# Fitting a minibinder to the UPF0102 protein NOG11_13320

This site on NOG11_13320, a UPF0102 protein from Alphaproteobacteria, posed a mixed chemical problem. Leucines, alanines and a tryptophan formed a greasy helical surface, next to a strand offering backbone hydrogen bonds and a rim of positively charged arginines.

Target sequence: MPAPSRFARQKAEARGRLAELAAAWLLRLKGYRILAERFQAKGGEIDIVARKGGVLVFVEVKLRRDLETARLAVTDGNQRRIRSAADAWLARHERRADVPLRYDIAAVSPRGLRHIKDAFR

Starting binder, 93 residues: DDDDEDLDEDDRERRRRKRRERARELIERLKERLKRAGGSPDSAEGAAFEEILDFLADLVLEFDEDDDDDDDEDFMSILELLELIAEYFERRQ

Folding the sequences together gives this model.
């Protein structure tokens, strides 16, 4: 198979970035404060780091055709990578162990957006 | 010769076309509101925001199902999101 054109790769990357930005707007409208986007650390990445009501929330964004499968798209391996990046966030920005944490999924599809709170531990 | 089944099919297609047209109109109205609210086409934020609207518009136009989603607080339709964004910027005026 020939490699995708530069235009095709740029369009696919743009759609992923735009899905993340749309999810960030959903969170802002629900009262979340966005602390970081595309946070990268050794062992993982977090699409959105946010906070609401004293709870620190790590959000994975999935651009899917079907919102019902979004939770299944976050495998055990993905969860471990997200937790690893969350540990790095805490080490850099918060050292207290008593910060309440939550891991969410924001699913983006043609039907709409679904914010799955407490999607995994 | 005029089948009721044919009229039912035409009615479904007519409703779909009206929904798509309404969605397109809402999106264009949102774009105009955001331009007036201070979204400069020359700013990086304004350009990114217009791309978000185009992306969401493309998603809405791709959606072909008549979907009466429930009242689950975890879900928000694309049109609902666009309406809330417009209200957000209008209230900041």
């Amino acid at each position: 198979m020939p490699a995708p054109s530069r235009f095709a790769r740029q369009k696919a990357e743009a759609r992923g970035r735009l899905a993340e930005l749309a999810a960030a707007w959903l969170l802002r409208l629900k009262g979340y404060r966005i602390l970081a986007e595309r946070f990268q650390a050794k062992g993982g990445e977090i699409d959105i780091v946010a906070r609401k009501g004293g709870v620190l929330v790590f959000v994975e964004v999935k651009l899917r055709r079907d919102l019902e499968t979004a939770r299944l798209a976050v495998t055990d391996g993905n969860q471990r990578r997200i937790r690893s990046a969350a540990d790095a966030w805490l080490a850099r920005h918060e050292r207290r162990a008593d910060v309440p944490l939550r891991y969410d999924i924001a699913a983006v599809s043609p039907r709409g957006l679904r914010h799955i709170k407490d999607a995994f531990r | 010769d005029d089948d009721d089944e044919d009229l039912d099919e035409d009615d479904r297609e007519r409703r779909r076309r009206k929904r798509r047209e309404r969605a397109r109109e809402l999106i264009e109205r949102l774009k105009e509101r955001l331009k007036r609210a201070g979204g400069s086409p020359d700013s990086a934020e304004g350009a990114a925001f217009e791309e978000i609207l185009d992306f969401l518009a493309d998603l809405v136009l791709e959606f072909d199902e008549d979907d009466d989603d429930d009242d689950d607080e975890d879900f928000m339709s694309i049109l609902e999101l666009l309406e809330l964004i417009a209200e957000y910027f209008e209230r900041r005026q």

All structures and outcomes here were predicted by a model, not measured by experiment.

At the start, binder helix 2 lay against target L18, L21 and P110, and helix 3 against target W25, L29 and L113. The acidic loop between them met target R111 and R114 and paired with the backbone of target L113 and H115. Each mutant was made from, and compared with, the best design so far, called the baseline.

## F49I + I78D

For F49I + I78D, the model expected binding to fall sharply. It could not place the mutant reliably. Binder I78 had rested on target G112, while F49 had no consistent partner. Burying a carboxylate at 78 was a plausible cost, although the swaps were not separated.

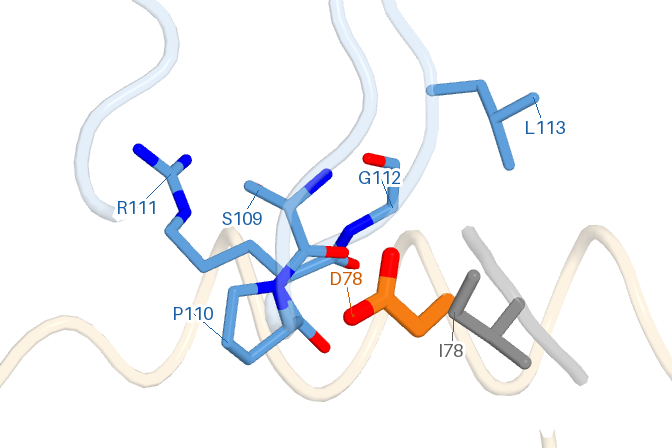
I78D laid onto the baseline pose beside target S109 to L113, with the old side chain gray, the new one orange and target residues blue. Dashes in these pictures mark polar contacts in a single prediction; only those that persist from model to model count as bonds in the text.

## E51Q + E62L

Next to the baseline, E51Q + E62L was predicted to bind worse, and no dependable pose emerged. Binder E51 had formed a salt bridge with target R17, and E62 had grazed target R15 and P110. Removing two negative charges near arginines probably weakened the attraction.

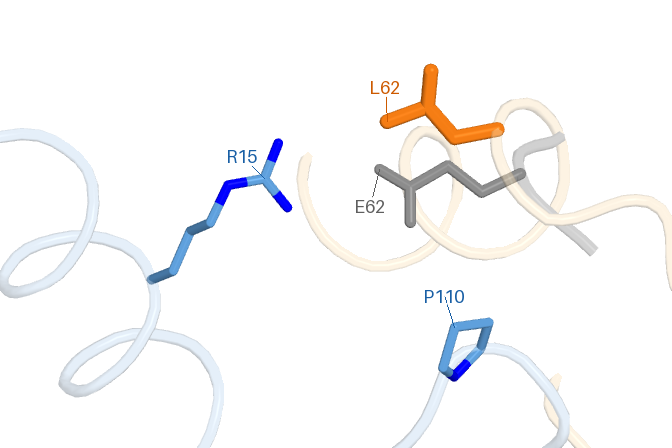
E62L beside target R15 and P110.

## E62S + Y88R

The predicted effect of E62S + Y88R on affinity was detrimental, and the bound arrangement was uncertain. Binder Y88 had leaned on target W25. Trading that ring for a charged chain may have hurt, as may losing the acid near target R15 again.

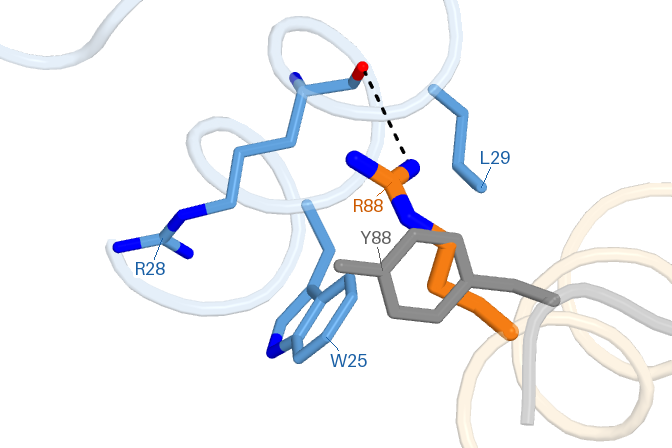
Y88R beside target W25, R28 and L29.

## L59F + D67E + F75L

With L59F + D67E + F75L, modelled affinity fell steeply, leaving no trustworthy pose. Binder L59 had fitted against target S109 and P110, F75 had covered target L67, R111 and G112, and D67 had only brushed R111. Crowding by the larger ring at 59 was one possible cause.

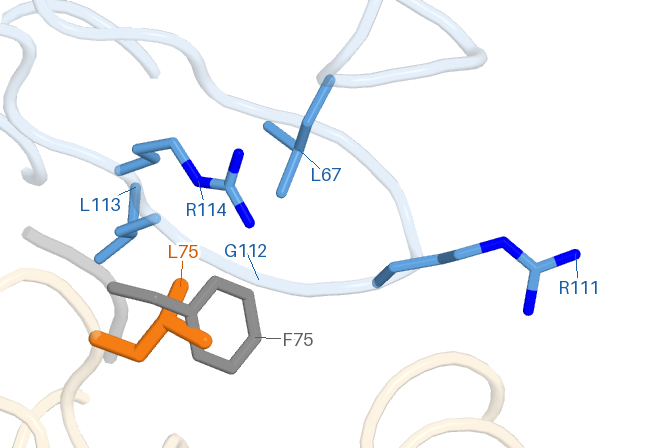
F75L beside target L67 and R111 to R114.

## R33L + I52L + M76I

As a result of R33L + I52L + M76I, predicted affinity increased greatly, and this mutant became the baseline. Binder I52 had contacted target L21, whereas L52 also reached A22 and W25. Leucine branches farther from the backbone, which may have suited this hydrophobic patch.

Binder I76 kept methionine's contact with target L26 and its backbone hydrogen bond to target L113. Binder position 33 stayed off the interface, and E51 loosened from target L18. No single swap could be credited with the gain.

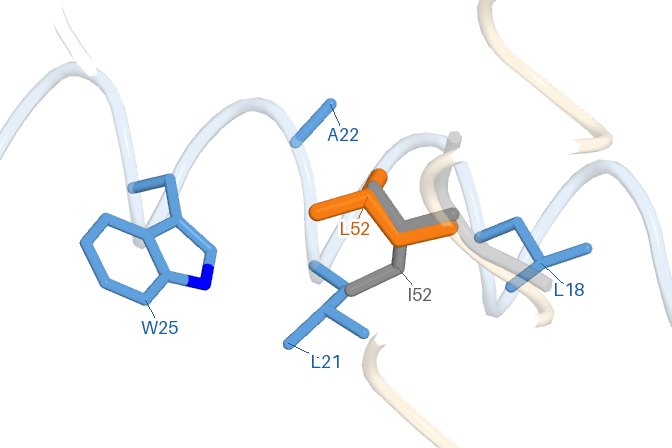
I52L among target L18, L21, A22 and W25.

## A48P + Y88G + F89Y

When evaluated, A48P + Y88G + F89Y hurt predicted binding badly. Binder G88 lost the tyrosine's hold on target W25 and L29, while Y89 stayed on W25 and P48 still skimmed target L21. Besides the lost ring, proline and glycine could each have destabilized a binder helix.

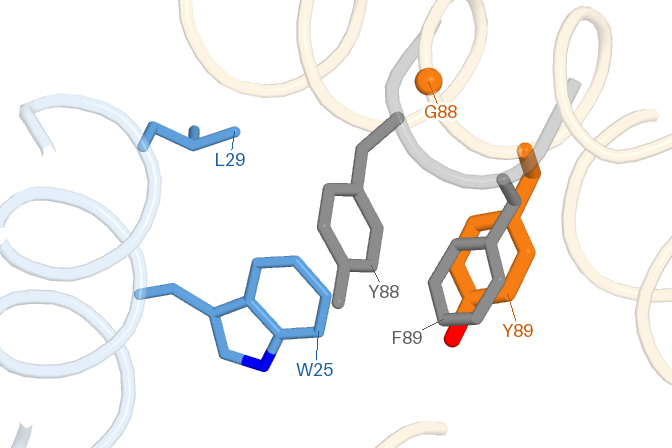
Y88G and F89Y beside target W25 and L29.

## D72Y + F75E + L84T

For D72Y + F75E + L84T, the model expected binding to hold about steady, and the baseline stayed. Binder Y72 exchanged a salt bridge to target R114 for packing there and a hydrogen bond to target E68. Binder E75 gained a salt bridge to target R111, and T84 still met target L29. Gains and losses may have cancelled.

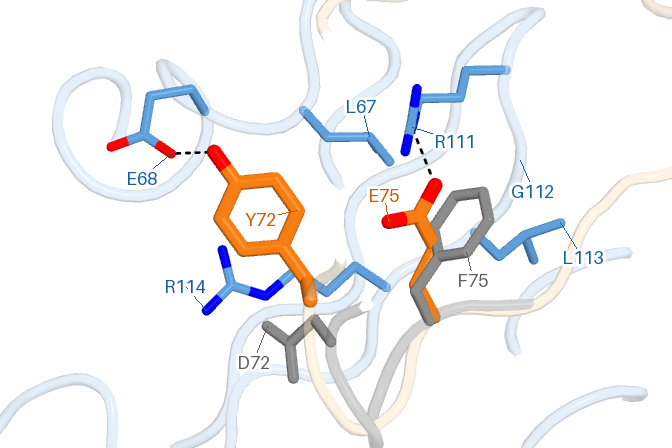
F75E and D72Y near target L67, E68, R111 and R114.

## E51I + I76M

Compared with the baseline, E51I + I76M was predicted to bind far worse. Binder I51 gained packing against target L18, and M76 kept the same partners as I76. However, binder L52 lost target W25 and Y88 lost target L29. Either restoring the flexible methionine or removing the acid could have unsettled the fit.

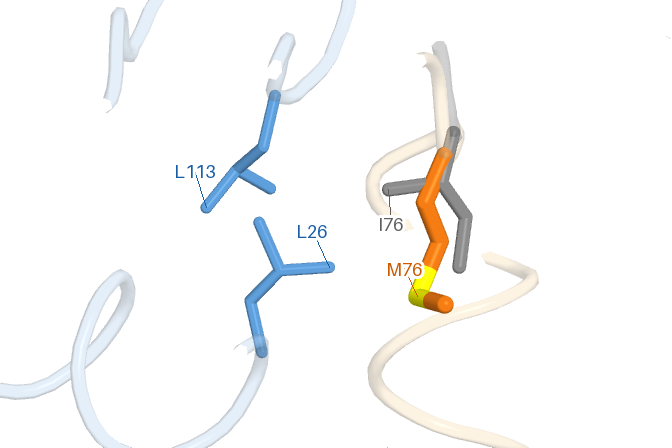
I76M beside target L26 and L113.

## I78L + F89Y

The computed effect of I78L + F89Y on affinity was strongly detrimental. Binder L78 reached target P110 as well as G112, and Y89 remained on target W25. Yet binder L52, F55 and L59 lost target W25, L63 and S109, respectively. Leucine's different shape may have nudged helix 2 out of place.

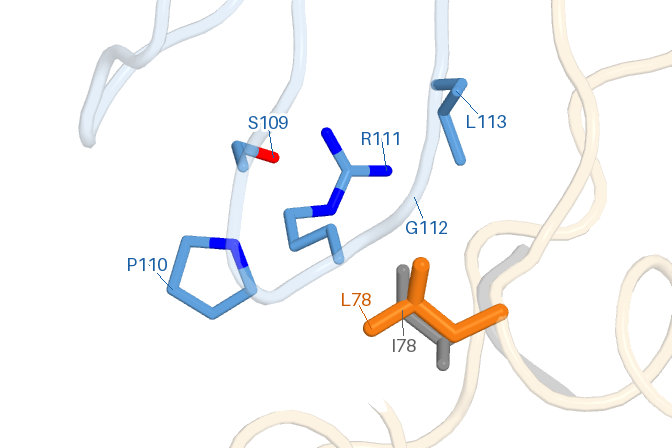
I78L beside target S109 to L113.

## L59A + L81V + I85Y

With L59A + L81V + I85Y, predicted affinity dropped sharply. The shorter binder side chains at 59 and 81 gave up packing against target S109 and L113. Binder Y85 left target W25 for L18, L21 and A22, hydrogen bonding to the L18 backbone. The pose shifted and binder L52 lost target L21 and A22, suggesting that the tyrosine had displaced it.

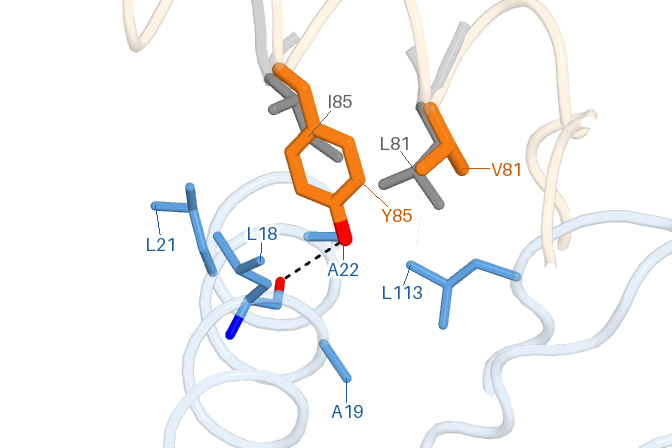
I85Y and L81V near target L18, L21, A22 and L113, with the old binder laid onto the new pose.

## F63L + I76L + F89Y

After F63L + I76L + F89Y, expected affinity roughly held, and the swaps were not kept. All three retained their target partners: P110 and R111 for binder position 63, L26 and L113 for 76, and W25 for 89. The tolerance of F89Y here pointed toward its companion swaps as the causes of the earlier losses.

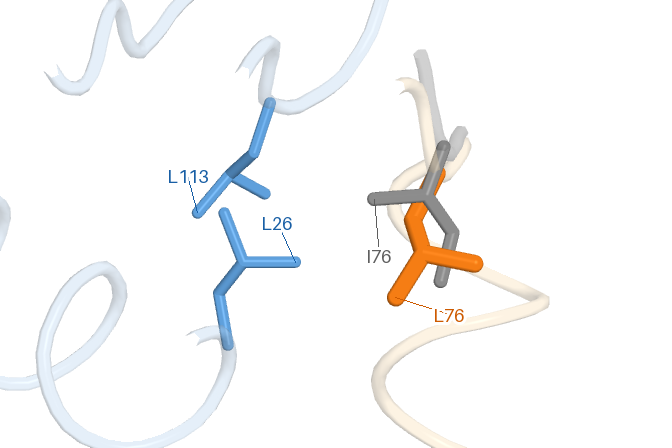
I76L beside target L26 and L113.

## E62P + F63Y

On evaluation, E62P + F63Y hurt modelled binding. In this baseline, binder E62 formed a salt bridge with target R15 and touched target P110, and proline did neither. Binder Y63 stayed against target P110 and R111. Every mutant lacking E62 fared worse, which suggested that its charge mattered, though it was never changed alone.

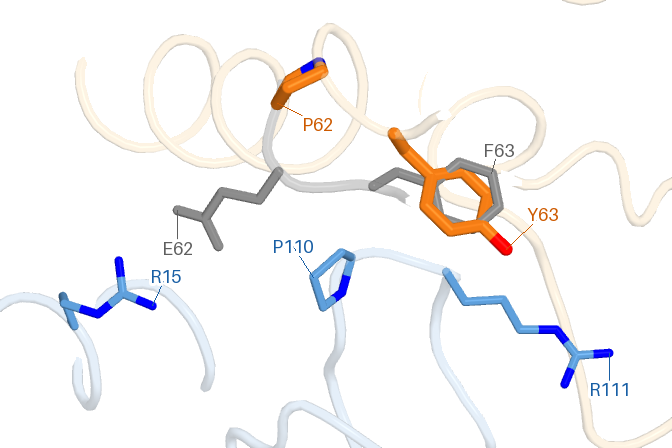
F63Y and E62P beside target R15, P110 and R111.

## L59V + F63M + D68Y

For L59V + F63M + D68Y, the model expected a large fall in binding. Binder V59 lost target S109, M63 kept only a glancing contact with target P110, and position 68 remained marginal. Binder F55 also lost target A19 and L63. Thinner packing around the target's proline may have loosened helix 2.

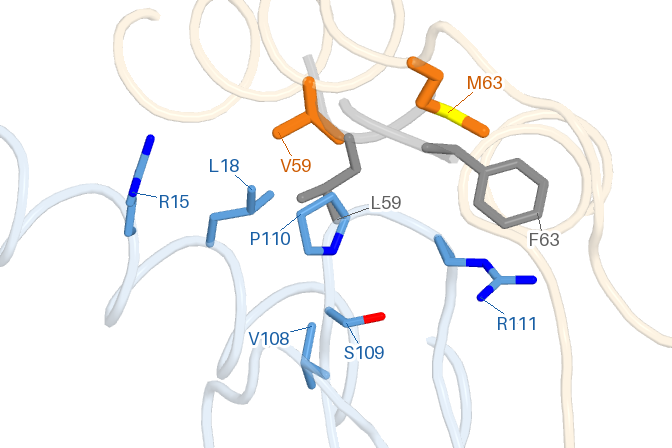
L59V and F63M near target R15, L18 and V108 to R111.

## F55Q + I85M

Against the baseline, F55Q + I85M was predicted to bind much worse. Binder F55 had spanned target R15, L18, A19 and L63, whereas glutamine scarcely reached target A14 and L18. Binder M85 still met target W25, so replacing the well-packed ring with a polar amide seemed the likelier cause.

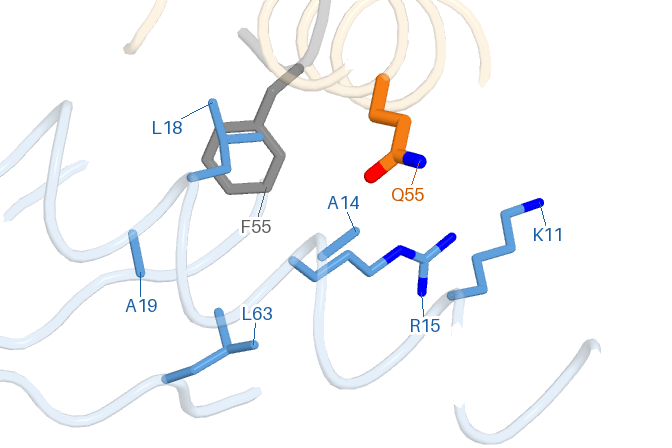
F55Q among target A14, R15, L18, A19 and L63.

## F49Y + D74T + L84M

The expected effect of F49Y + D74T + L84M on affinity was severely detrimental. Binder Y49 and M84 kept the baseline's contacts with target W25 and L29. Binder T74 retained the backbone bond to target H115 and added a hydrogen bond to target R114, which lost its salt bridge with binder D70. These modest changes did not explain so large a drop.

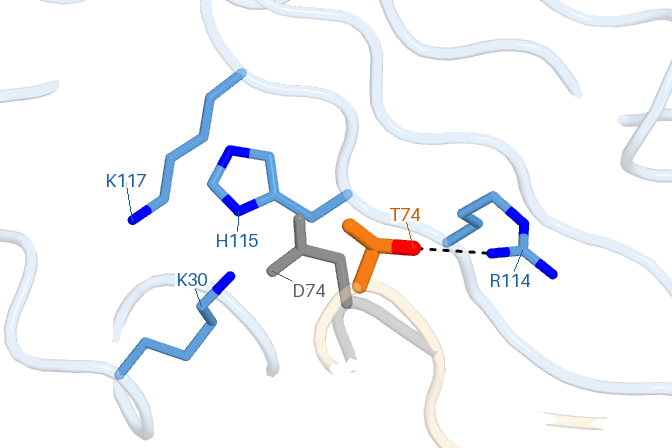
D74T near target K30, R114, H115 and K117.

## L30I + F75S

With L30I + F75S, predicted affinity rose, and both swaps entered the baseline. Binder S75 lay against target R114 instead of L67, R111 and G112, and binder D70 lost its bridge to R114. A small polar residue may have suited this charged rim. Binder position 30 had no lasting target contact before or after, but an effect through the fold remained possible.

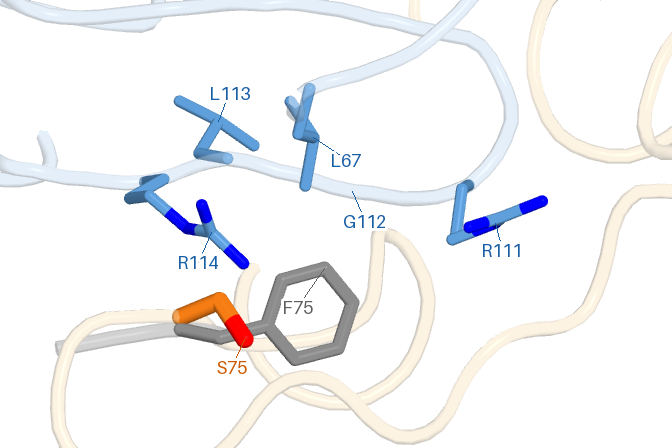
F75S beside target L67 and R111 to R114.

## P41M + I78V

Following P41M + I78V, computed affinity held about level, and the baseline was unchanged. Binder M41 just reached target W25, while V78 sat lightly along target S109 to L113. Valine shares isoleucine's branching next to the backbone, perhaps explaining why this mutant fared better than those with leucine or aspartate at 78.

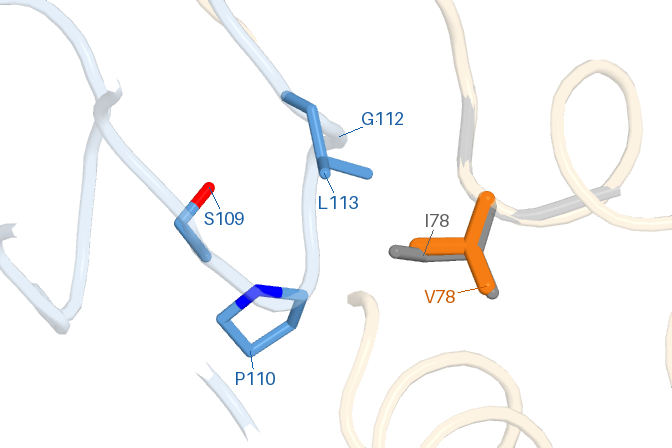
I78V beside target S109, P110, G112 and L113.

## The final design

The best design carried L30I + R33L + I52L + F75S + M76I and was predicted to bind far better than the start, with a confidently modelled interface.

Final sequence: DDDDEDLDEDDRERRRRKRRERARELIERIKELLKRAGGSPDSAEGAAFEELLDFLADLVLEFDEDDDDDDDEDSISILELLELIAEYFERRQ

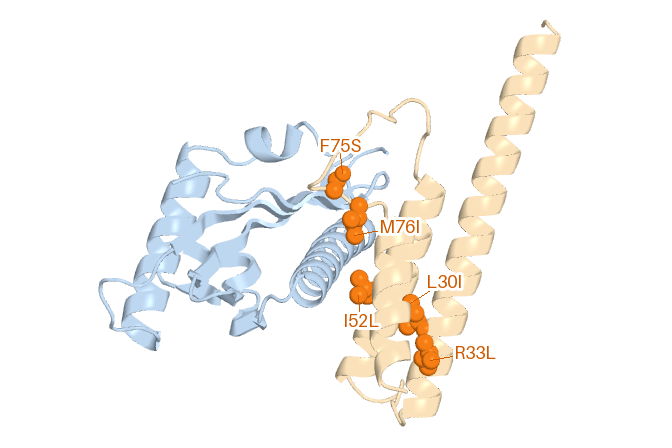
The whole final complex, with the target pale blue, the binder pale orange and side chains that differ from the start as orange spheres.

## What the predictions favored

The predictions favored closely fitted hydrophobic side chains, although swaps always came in groups, so each preference was an inference. On binder helix 2, L52 covered target L21, A22 and W25, aromatic F55 lay over target L18, A19 and L63, and L59 met target S109 and P110. Binder rings at 49, 88 and 89 gathered around target W25. A branched aliphatic residue suited binder position 76, whose backbone paired with target L113, and isoleucine or valine suited 78.

At the rim, the model favored binder E62 facing target R15, with loop acids and a small polar residue at 75 near target R114. It disfavored mutants that resized binder position 59, made 55 polar, charged 78, enlarged 85, removed the ring at 88 or the acids at 51 and 62, or put proline or glycine into the interface helices.